# Nanobody edits against a fungal ribosomal protein L24

The starting design was a 112-residue nanobody, set mainly against the strands and adjoining loops of ribosomal protein L24 from Agaricomycotina. All structures and changes in binding described here were predicted, not measured.

Target: MSSPLSKELRSKHTTRSLPIRKDDEVLIVRGKYKGREGKVTQVYRKKWVIHVERVHVEKSNAATVPVGIHPSNVVITNLKLDSDRRAILERKGSKESAKTEKKESGDVEMVE

Starting design: EVQLVESGGGLVQAGGSLRLSCVASGITDINAAMAWYRQPPGNERDWVATIRYSIRVYADSVKGRFTVSRDNAKNTLYLQMNSLEPEDTATYYCWDFKNYIWGQGTLVTVSS

Here is the predicted structure of the unmutated complex.
């Protein structure tokens, strides 16, 4: 269950995406809640949604409930780092750079 | 400590342009996401645009007409509004996602 990294983070960590975690900061770039930025408060892997801080809907009884946001609709803009996360970054960075080095264009043009 | 002050609002004819500014003062984080919201008369505050680093997202109603930008040296957020319509009449607020604060707002009135 992964989300793309911001351009700045992709350059810093040499990877395009990471499994999203609680306490990562994300910017919602698609959907009804586009434009909101906040910290991930919950990750629901079975339902393929996350909850983002301050992204709620108000029910008719005035109660507020978190909105489920699909990870494909967000960009990670800041990472919560710990030893597990750093190990993942090293593995993904190594995997991305170790993928066949292609000097020719065309067949690996998903760098964008 | 952190304050946001909007300016640049006023009366403009439909089809005209305005540039709004939001000056941040105090201890600010230039890497934090910032946004423009607007509150039309008698309505709730609506999201307009968000910027963090190189990422810019716009509400569908303003895409192609409005441009959000940021001058980190001046701690200033801008909203360039072109092709203004009467529906754009609102009090425009800037928002700081790091400190969770609003500015005081600047009124934009678009006349036919």
């Amino acid at each position: 269950m992964s989300s793309p990294l911001s351009k700045e983070l992709r350059s810093k960590h040499t990877t395009r995406s990471l499994p999203i975690r609680k306490d990562d900061e994300v910017l919602i770039v698609r959907g009804k809640y586009k434009g909101r930025e906040g910290k991930v408060t919950q990750v629901y892997r079975k339902k393929w949604v996350i909850h983002v801080e301050r992204v709620h809907v108000e029910k008719s009884n005035a109660a507020t409930v978190p909105v489920g946001i699909h990870p494909s609709n967000v960009v990670i803009t800041n990472l919560k780092l710990d030893s597990d996360r750093r190990a993942i970054l090293e593995r993904k960075g190594s995997k991305e750079s170790a993928k066949t080095e292609k000097k020719e264009s065309g067949d690996v043009e998903m760098v964008e | 400590e952190v304050q946001l002050v909007e300016s640049g609002g006023g009366l403009v004819q439909a089809g005209g342009s305005l540039r709004l500014s939001c000056v941040a003062s105090g201890i600010t984080d230039i890497n934090a996401a910032m946004a423009w919201y607007r509150q039309p008369p008698g309505n709730e505050r609506d999201w307009v645009a968000t910027i963090r680093y190189s990422i810019r997202v716009y509400a569908d109603s303003v895409k192609g007409r409005f441009t959000v930008s940021r001058d980190n040296a001046k701690n200033t957020l801008y909203l360039q509004m072109n092709s203004l319509e009467p529906e754009d009449t609102a009090t425009y607020y800037c928002w700081d996602f790091k400190n969770y604060i609003w500015g005081q707002g600047t009124l934009v009135t678009v006349s036919s």

Numbering is sequential along each chain, not by an antibody scheme. In CDR2, Arg52 formed salt bridges with target Glu25 and Glu37, Ile55 lay against target Leu27, and Tyr53 and Ser54 met target Glu8. Target Lys34 and Gly35 were held by CDR2 and framework residues, while CDR3 reached target Arg36, Glu37, Glu53 and Arg54. Each candidate was made from, and compared with, the best design so far, called the incumbent.

## 1. Positions 55 and 57

Under methionine in place of Ile55 and glycine in place of Val57, predicted affinity fell sharply. The original side chains had rested on target Leu27 and Lys34, respectively, and the candidate could not be placed reliably. Exchanging branched side chains for a flexible one and none at all may have loosened CDR2.

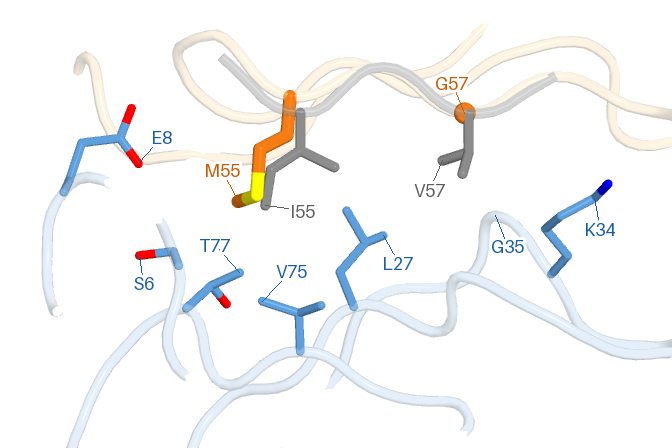
Met55 and Gly57 overlaid on the earlier pose near target Leu27 and Lys34, with old side chains gray, new ones orange and target residues blue. Only one of the repeated predictions is pictured each time, with dashes for its possible hydrogen bonds; only those that persist from model to model count as bonds in the text.

## 2. Positions 29 and 55

Judged against the incumbent, serine in place of Asp29 and leucine in place of Ile55 conferred improved predicted binding. Position 29 in CDR1 made no lasting contact in either form. Leu55 kept target Leu27 and also reached Val75, suggesting that branching farther from the backbone suited this hydrophobic patch, although the edits were not separated. Both were carried forward.

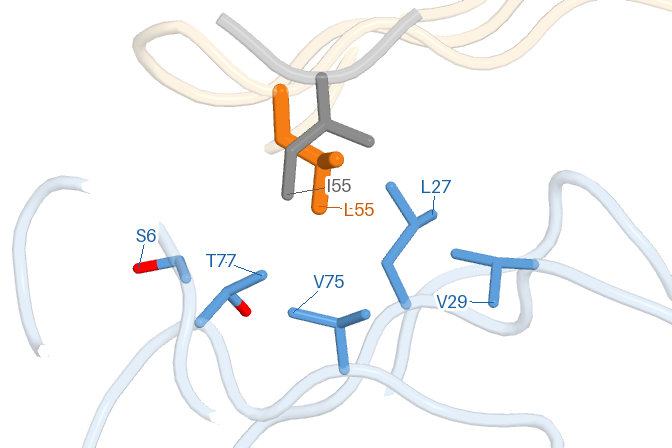
Leucine in place of Ile55, with target Leu27, Val29 and Val75.

## 3. Positions 50, 52 and 55

Tryptophan in place of Thr50, asparagine in place of Arg52 and tyrosine in place of Leu55 strongly disfavored modelled binding. No dependable pose emerged. Thr50 had hydrogen-bonded to the backbone of target Gly35 and, like Leu55, touched target Leu27. Two large rings may have crowded that surface, and the effect of Asn52 could not be distinguished.

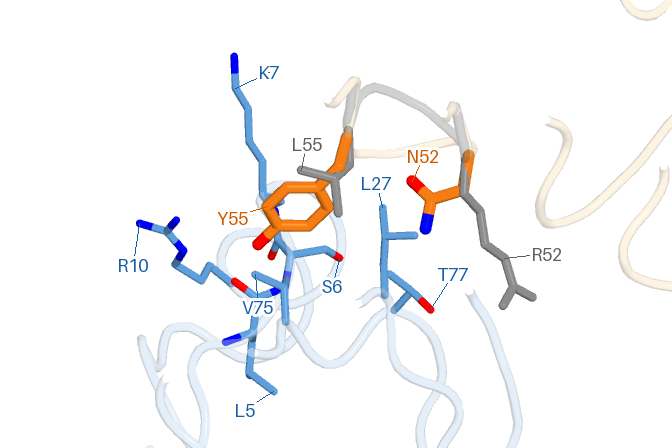
Tyr55 and Asn52 overlaid on the earlier pose, with target Leu27, Val75 and Thr77.

## 4. Positions 52 and 58

With methionine in place of Arg52 and phenylalanine in place of Tyr58, predicted binding worsened. Met52 lay against target Leu27, Glu37 and Thr77 but made none of arginine's salt bridges or hydrogen bonds, and Thr50 lost touch with target Leu27. Phe58 kept the backbone hydrogen bond to target Lys34. A nonpolar side chain was plausibly a poor neighbor for the target's glutamates.

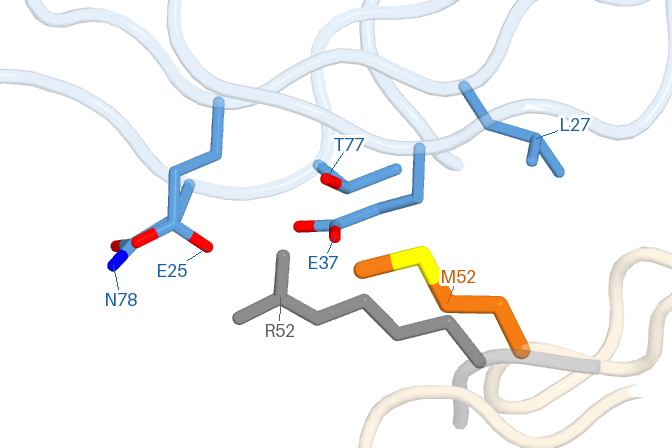
Methionine in place of Arg52, with target Glu25, Leu27, Glu37 and Thr77.

## 5. Positions 50 and 54

Due to arginine in place of Thr50 and lysine in place of Ser54, the computed interaction was severely undermined. The small hydroxyl-bearing residues had hydrogen-bonded to target Gly35 and Glu8, respectively. Long cationic side chains may not have fitted such close contacts, even with acidic residues nearby, but the pose was too uncertain to tell.

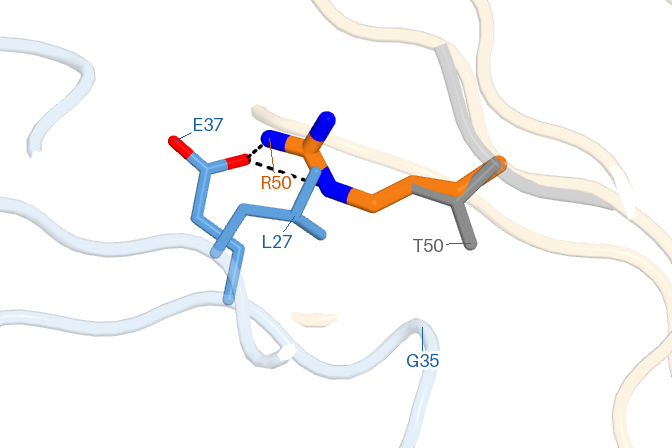
Arginine in place of Thr50, with target Leu27, Gly35 and Glu37.

## 6. Positions 55 and 58

Under phenylalanine in place of Leu55 and arginine in place of Tyr58, expected affinity dropped steeply. The model found no settled arrangement. The ring may have been too bulky for target Leu27 and Val75, and Arg58 would have brought positive charge near target Lys34.

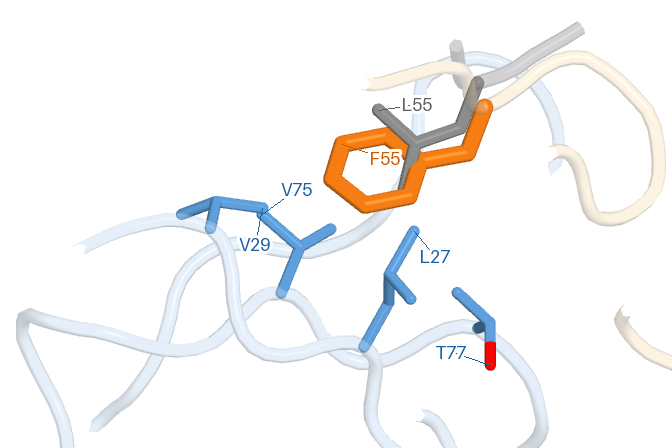
Phe55 overlaid on the earlier pose, with target Leu27, Val29 and Val75.

## 7. Positions 52 and 58

Relative to the incumbent, asparagine in place of Arg52 and aspartate in place of Tyr58 improved predicted binding. Asn52 gave up the salt bridges but hydrogen-bonded to target Glu37 and stayed against Thr77. Asp58 retained the backbone bond to target Lys34, whose charge it may also have complemented.

Binder Ala33 gained a backbone hydrogen bond to target Glu37, and Leu55 and Val57 now reached target Val29, which suggested a closer fit. Both edits were retained.

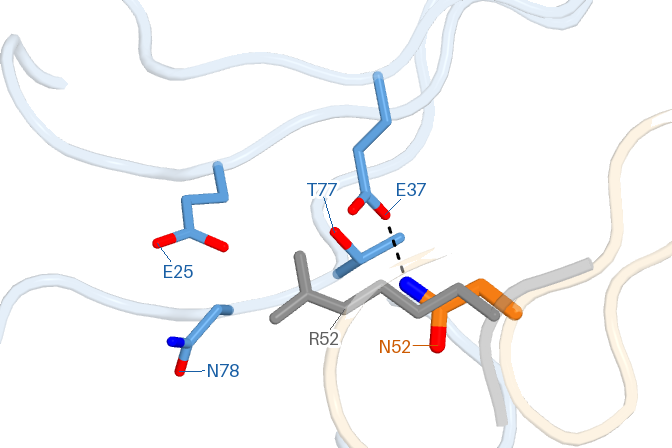
Asparagine in place of Arg52, with target Glu25, Glu37 and Thr77.

## 8. Positions 55, 57 and 58

Valine in place of Leu55, histidine in place of Val57 and phenylalanine in place of Asp58 heavily disfavored predicted binding. Leu55 and Val57 had together covered target Leu27, Val29, Val75 and Lys34. Shortening one and making the other larger and polar may have broken up this packing, though no reliable pose was available to confirm it.

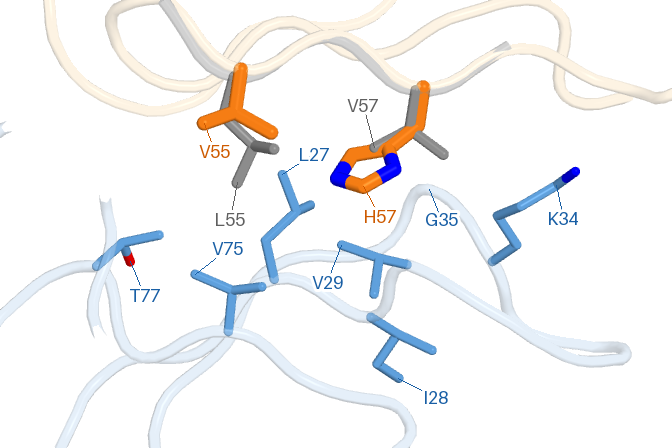
His57 and Val55 overlaid on the earlier pose, with target Leu27, Val29, Lys34 and Val75.

## 9. Positions 32, 55 and 58

With tyrosine in place of Ala32, valine in place of Leu55 and tyrosine in place of Asp58, modelled binding worsened greatly. Val55 kept target Leu27 but lost Val29 and Val75, the clearest structural cost. Tyr32 lacked alanine's faint contact with target Glu37, and Tyr58 preserved the backbone bond to target Lys34 while removing a negative charge.

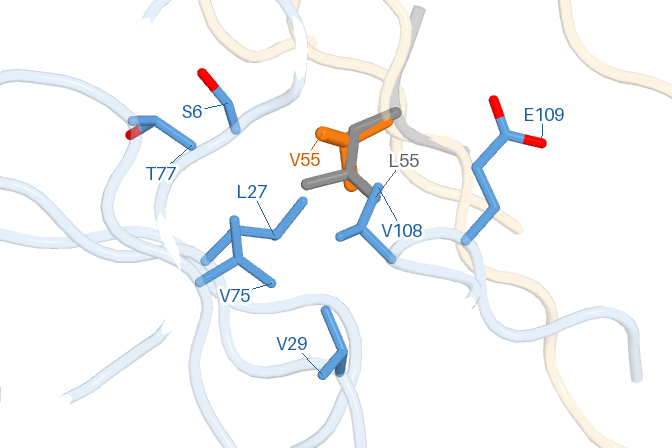
Valine in place of Leu55, with target Leu27, Val29 and Val75.

## 10. Positions 33 and 100

Due to valine in place of Ala33 and leucine in place of Tyr100, the predicted interaction was much weakened. Val33 still touched target Glu37 but lost the backbone hydrogen bond. In CDR3, Tyr100 had hydrogen-bonded to target Glu53 and lain against Arg54, whereas leucine, lacking both hydroxyl and ring, only grazed Arg54. Either loss could have contributed.

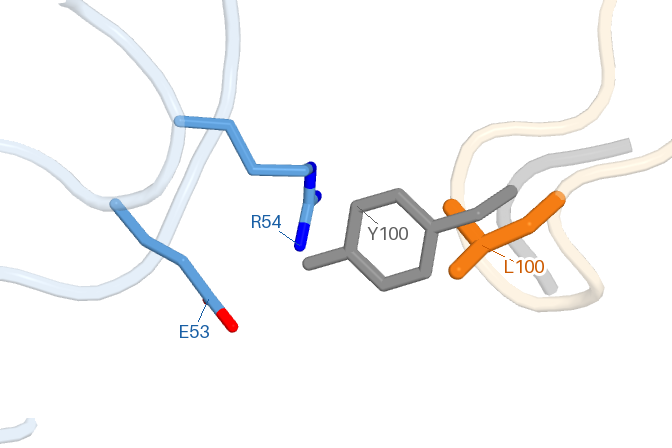
Leucine in place of Tyr100, with target Glu53 and Arg54.

## 11. Positions 33 and 55

Under proline in place of Ala33 and isoleucine in place of Leu55, computed affinity went down. Pro33, which has no backbone NH, stayed against target Glu37 without the hydrogen bond. Ile55 touched target Ser6 and Leu27 but left Val29 and Val75, again suggesting that leucine fitted the patch better.

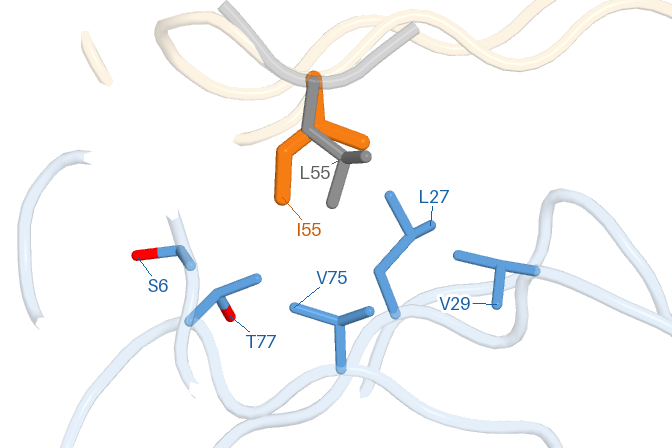
Isoleucine in place of Leu55, with target Ser6, Leu27, Val29 and Val75.

## 12. Positions 30 and 31

Judged against the incumbent, serine in place of Ile30 and aspartate in place of Asn31 conferred essentially no change in predicted binding. Neither original CDR1 residue had a persistent target contact, and of the replacements only Asp31 brushed target Asn78. The edits were not kept.

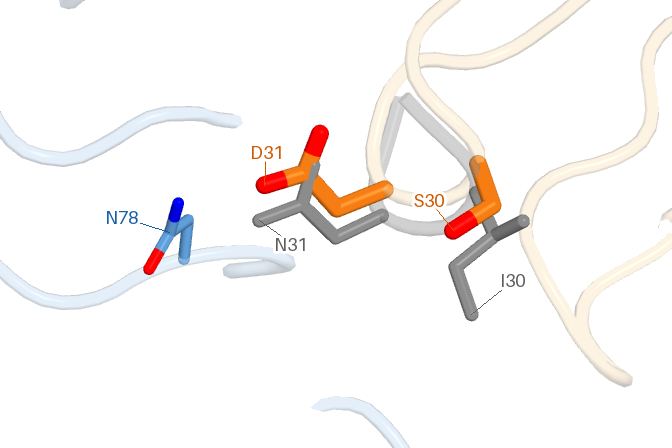
Aspartate in place of Asn31 and serine in place of Ile30, with target Asn78.

## 13. Positions 31, 54 and 55

Serine in place of Asn31, lysine in place of Ser54 and tyrosine in place of Leu55 strongly disfavored computed binding. The candidate had no trustworthy pose. Since Asn31 had lain clear of the target, the likelier causes were disruption of Ser54's hydrogen bonds to target Glu8 or crowding of the hydrophobic patch by Tyr55.

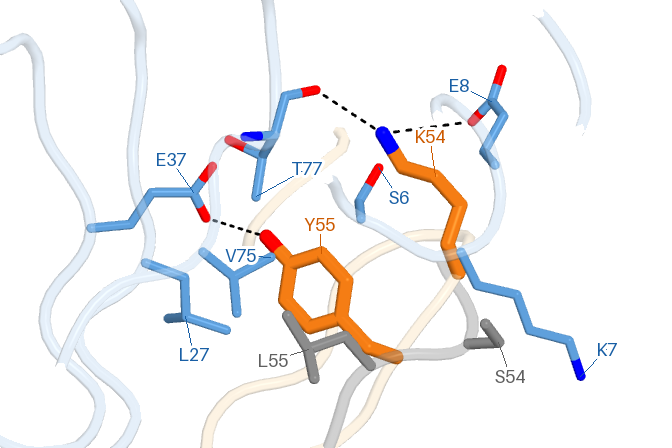
Tyr55 and Lys54, with target Glu8, Leu27 and Val75.

## 14. Positions 32, 55 and 100

With glutamate in place of Ala32, isoleucine in place of Leu55 and glutamine in place of Tyr100, predicted binding declined. Glu32 found no partner, and Ile55 lost target Val29. Gln100 lay against target Arg54 and hydrogen-bonded to it, but gave up Glu53. Binder Ala33 also lost its bond to target Glu37, and Thr50 its contact with target Leu27, so the cost appeared widely spread.

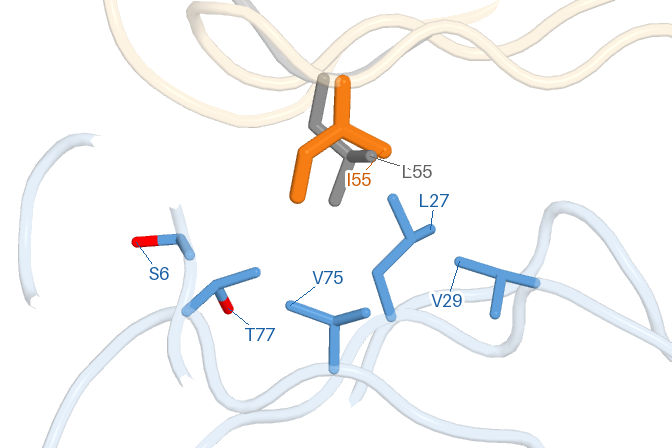
Isoleucine in place of Leu55, with target Leu27, Val29 and Val75.

## 15. Positions 50 and 100

Due to isoleucine in place of Thr50 and asparagine in place of Tyr100, the modelled interaction was badly undermined. The placement became uncertain. Isoleucine lacks the hydroxyl that probably bonded to target Gly35, and asparagine may have been too short to span target Glu53 and Arg54.

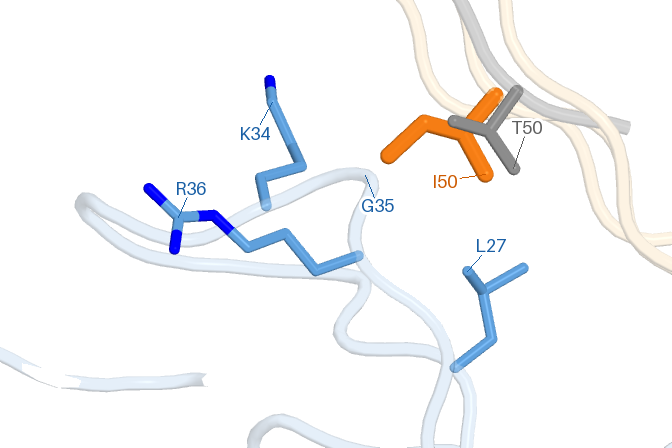
Ile50 overlaid on the earlier pose, with target Leu27, Lys34 and Gly35.

## 16. Positions 31, 32 and 98

Under aspartate in place of Asn31, tyrosine in place of Ala32 and arginine in place of Lys98, predicted affinity went up. In CDR3, Lys98 had made no lasting contact, whereas Arg98 formed a salt bridge with target Glu25, once the partner of Arg52. Asp31 gained a backbone hydrogen bond to target Asn78, and Tyr32, like alanine, only skimmed target Glu37. The new polar contacts plausibly explained the gain, though no edit was tested alone. All three were kept.

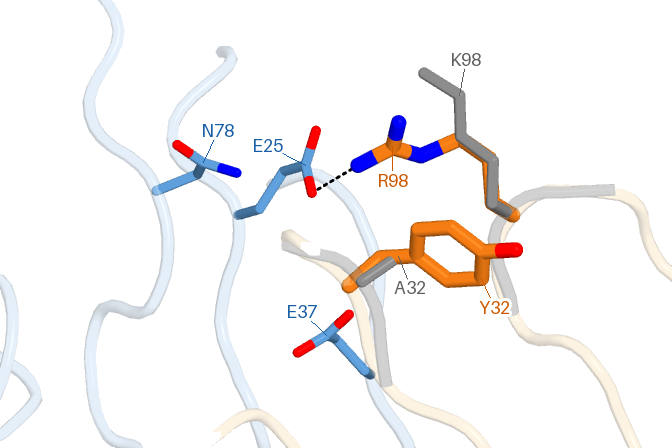
Arginine in place of Lys98 and tyrosine in place of Ala32, with target Glu25, Glu37 and Asn78.

## The best design

Candidate 16 was the best overall, carrying Ser29, Asp31, Tyr32, Asn52, Leu55, Asp58 and Arg98. Its predicted binding was far better than that of the start, with moderate confidence in the modelled interface.

Final design: EVQLVESGGGLVQAGGSLRLSCVASGITSIDYAMAWYRQPPGNERDWVATINYSLRVDADSVKGRFTVSRDNAKNTLYLQMNSLEPEDTATYYCWDFRNYIWGQGTLVTVSS

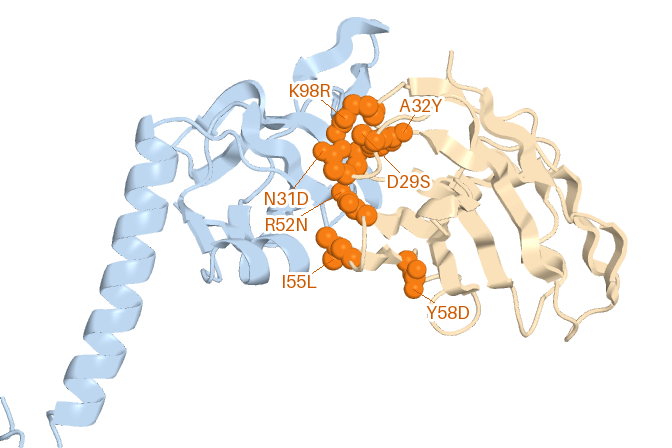
The final complex, with the target pale blue, the binder pale orange and side chains that differ from the start as orange spheres.

## What the predictions favored

The predictions favored aliphatic packing on target Leu27, Val29 and Val75, supplied by binder Leu55 and Val57. Around this patch they favored small side chains: Thr50 at target Gly35, Ser54 at target Glu8, and Ala33 and Asn52 at target Glu37. Asp58 and the framework salt bridge from Asp60 suited target Lys34, Arg98 paired with target Glu25, and the ring and hydroxyl of Tyr100 served target Arg54 and Glu53. Binder Trp47, Tyr53 and Phe97 added packing but were never varied, while positions 29 to 32 appeared more permissive.

Predicted binding was poorer in candidates with aromatic or beta-branched residues replacing Leu55, larger residues at 33, 50 or 54, methionine at 52, or any tested replacement of Val57 or Tyr100. Because every candidate combined edits, these preferences remain inferences rather than isolated effects.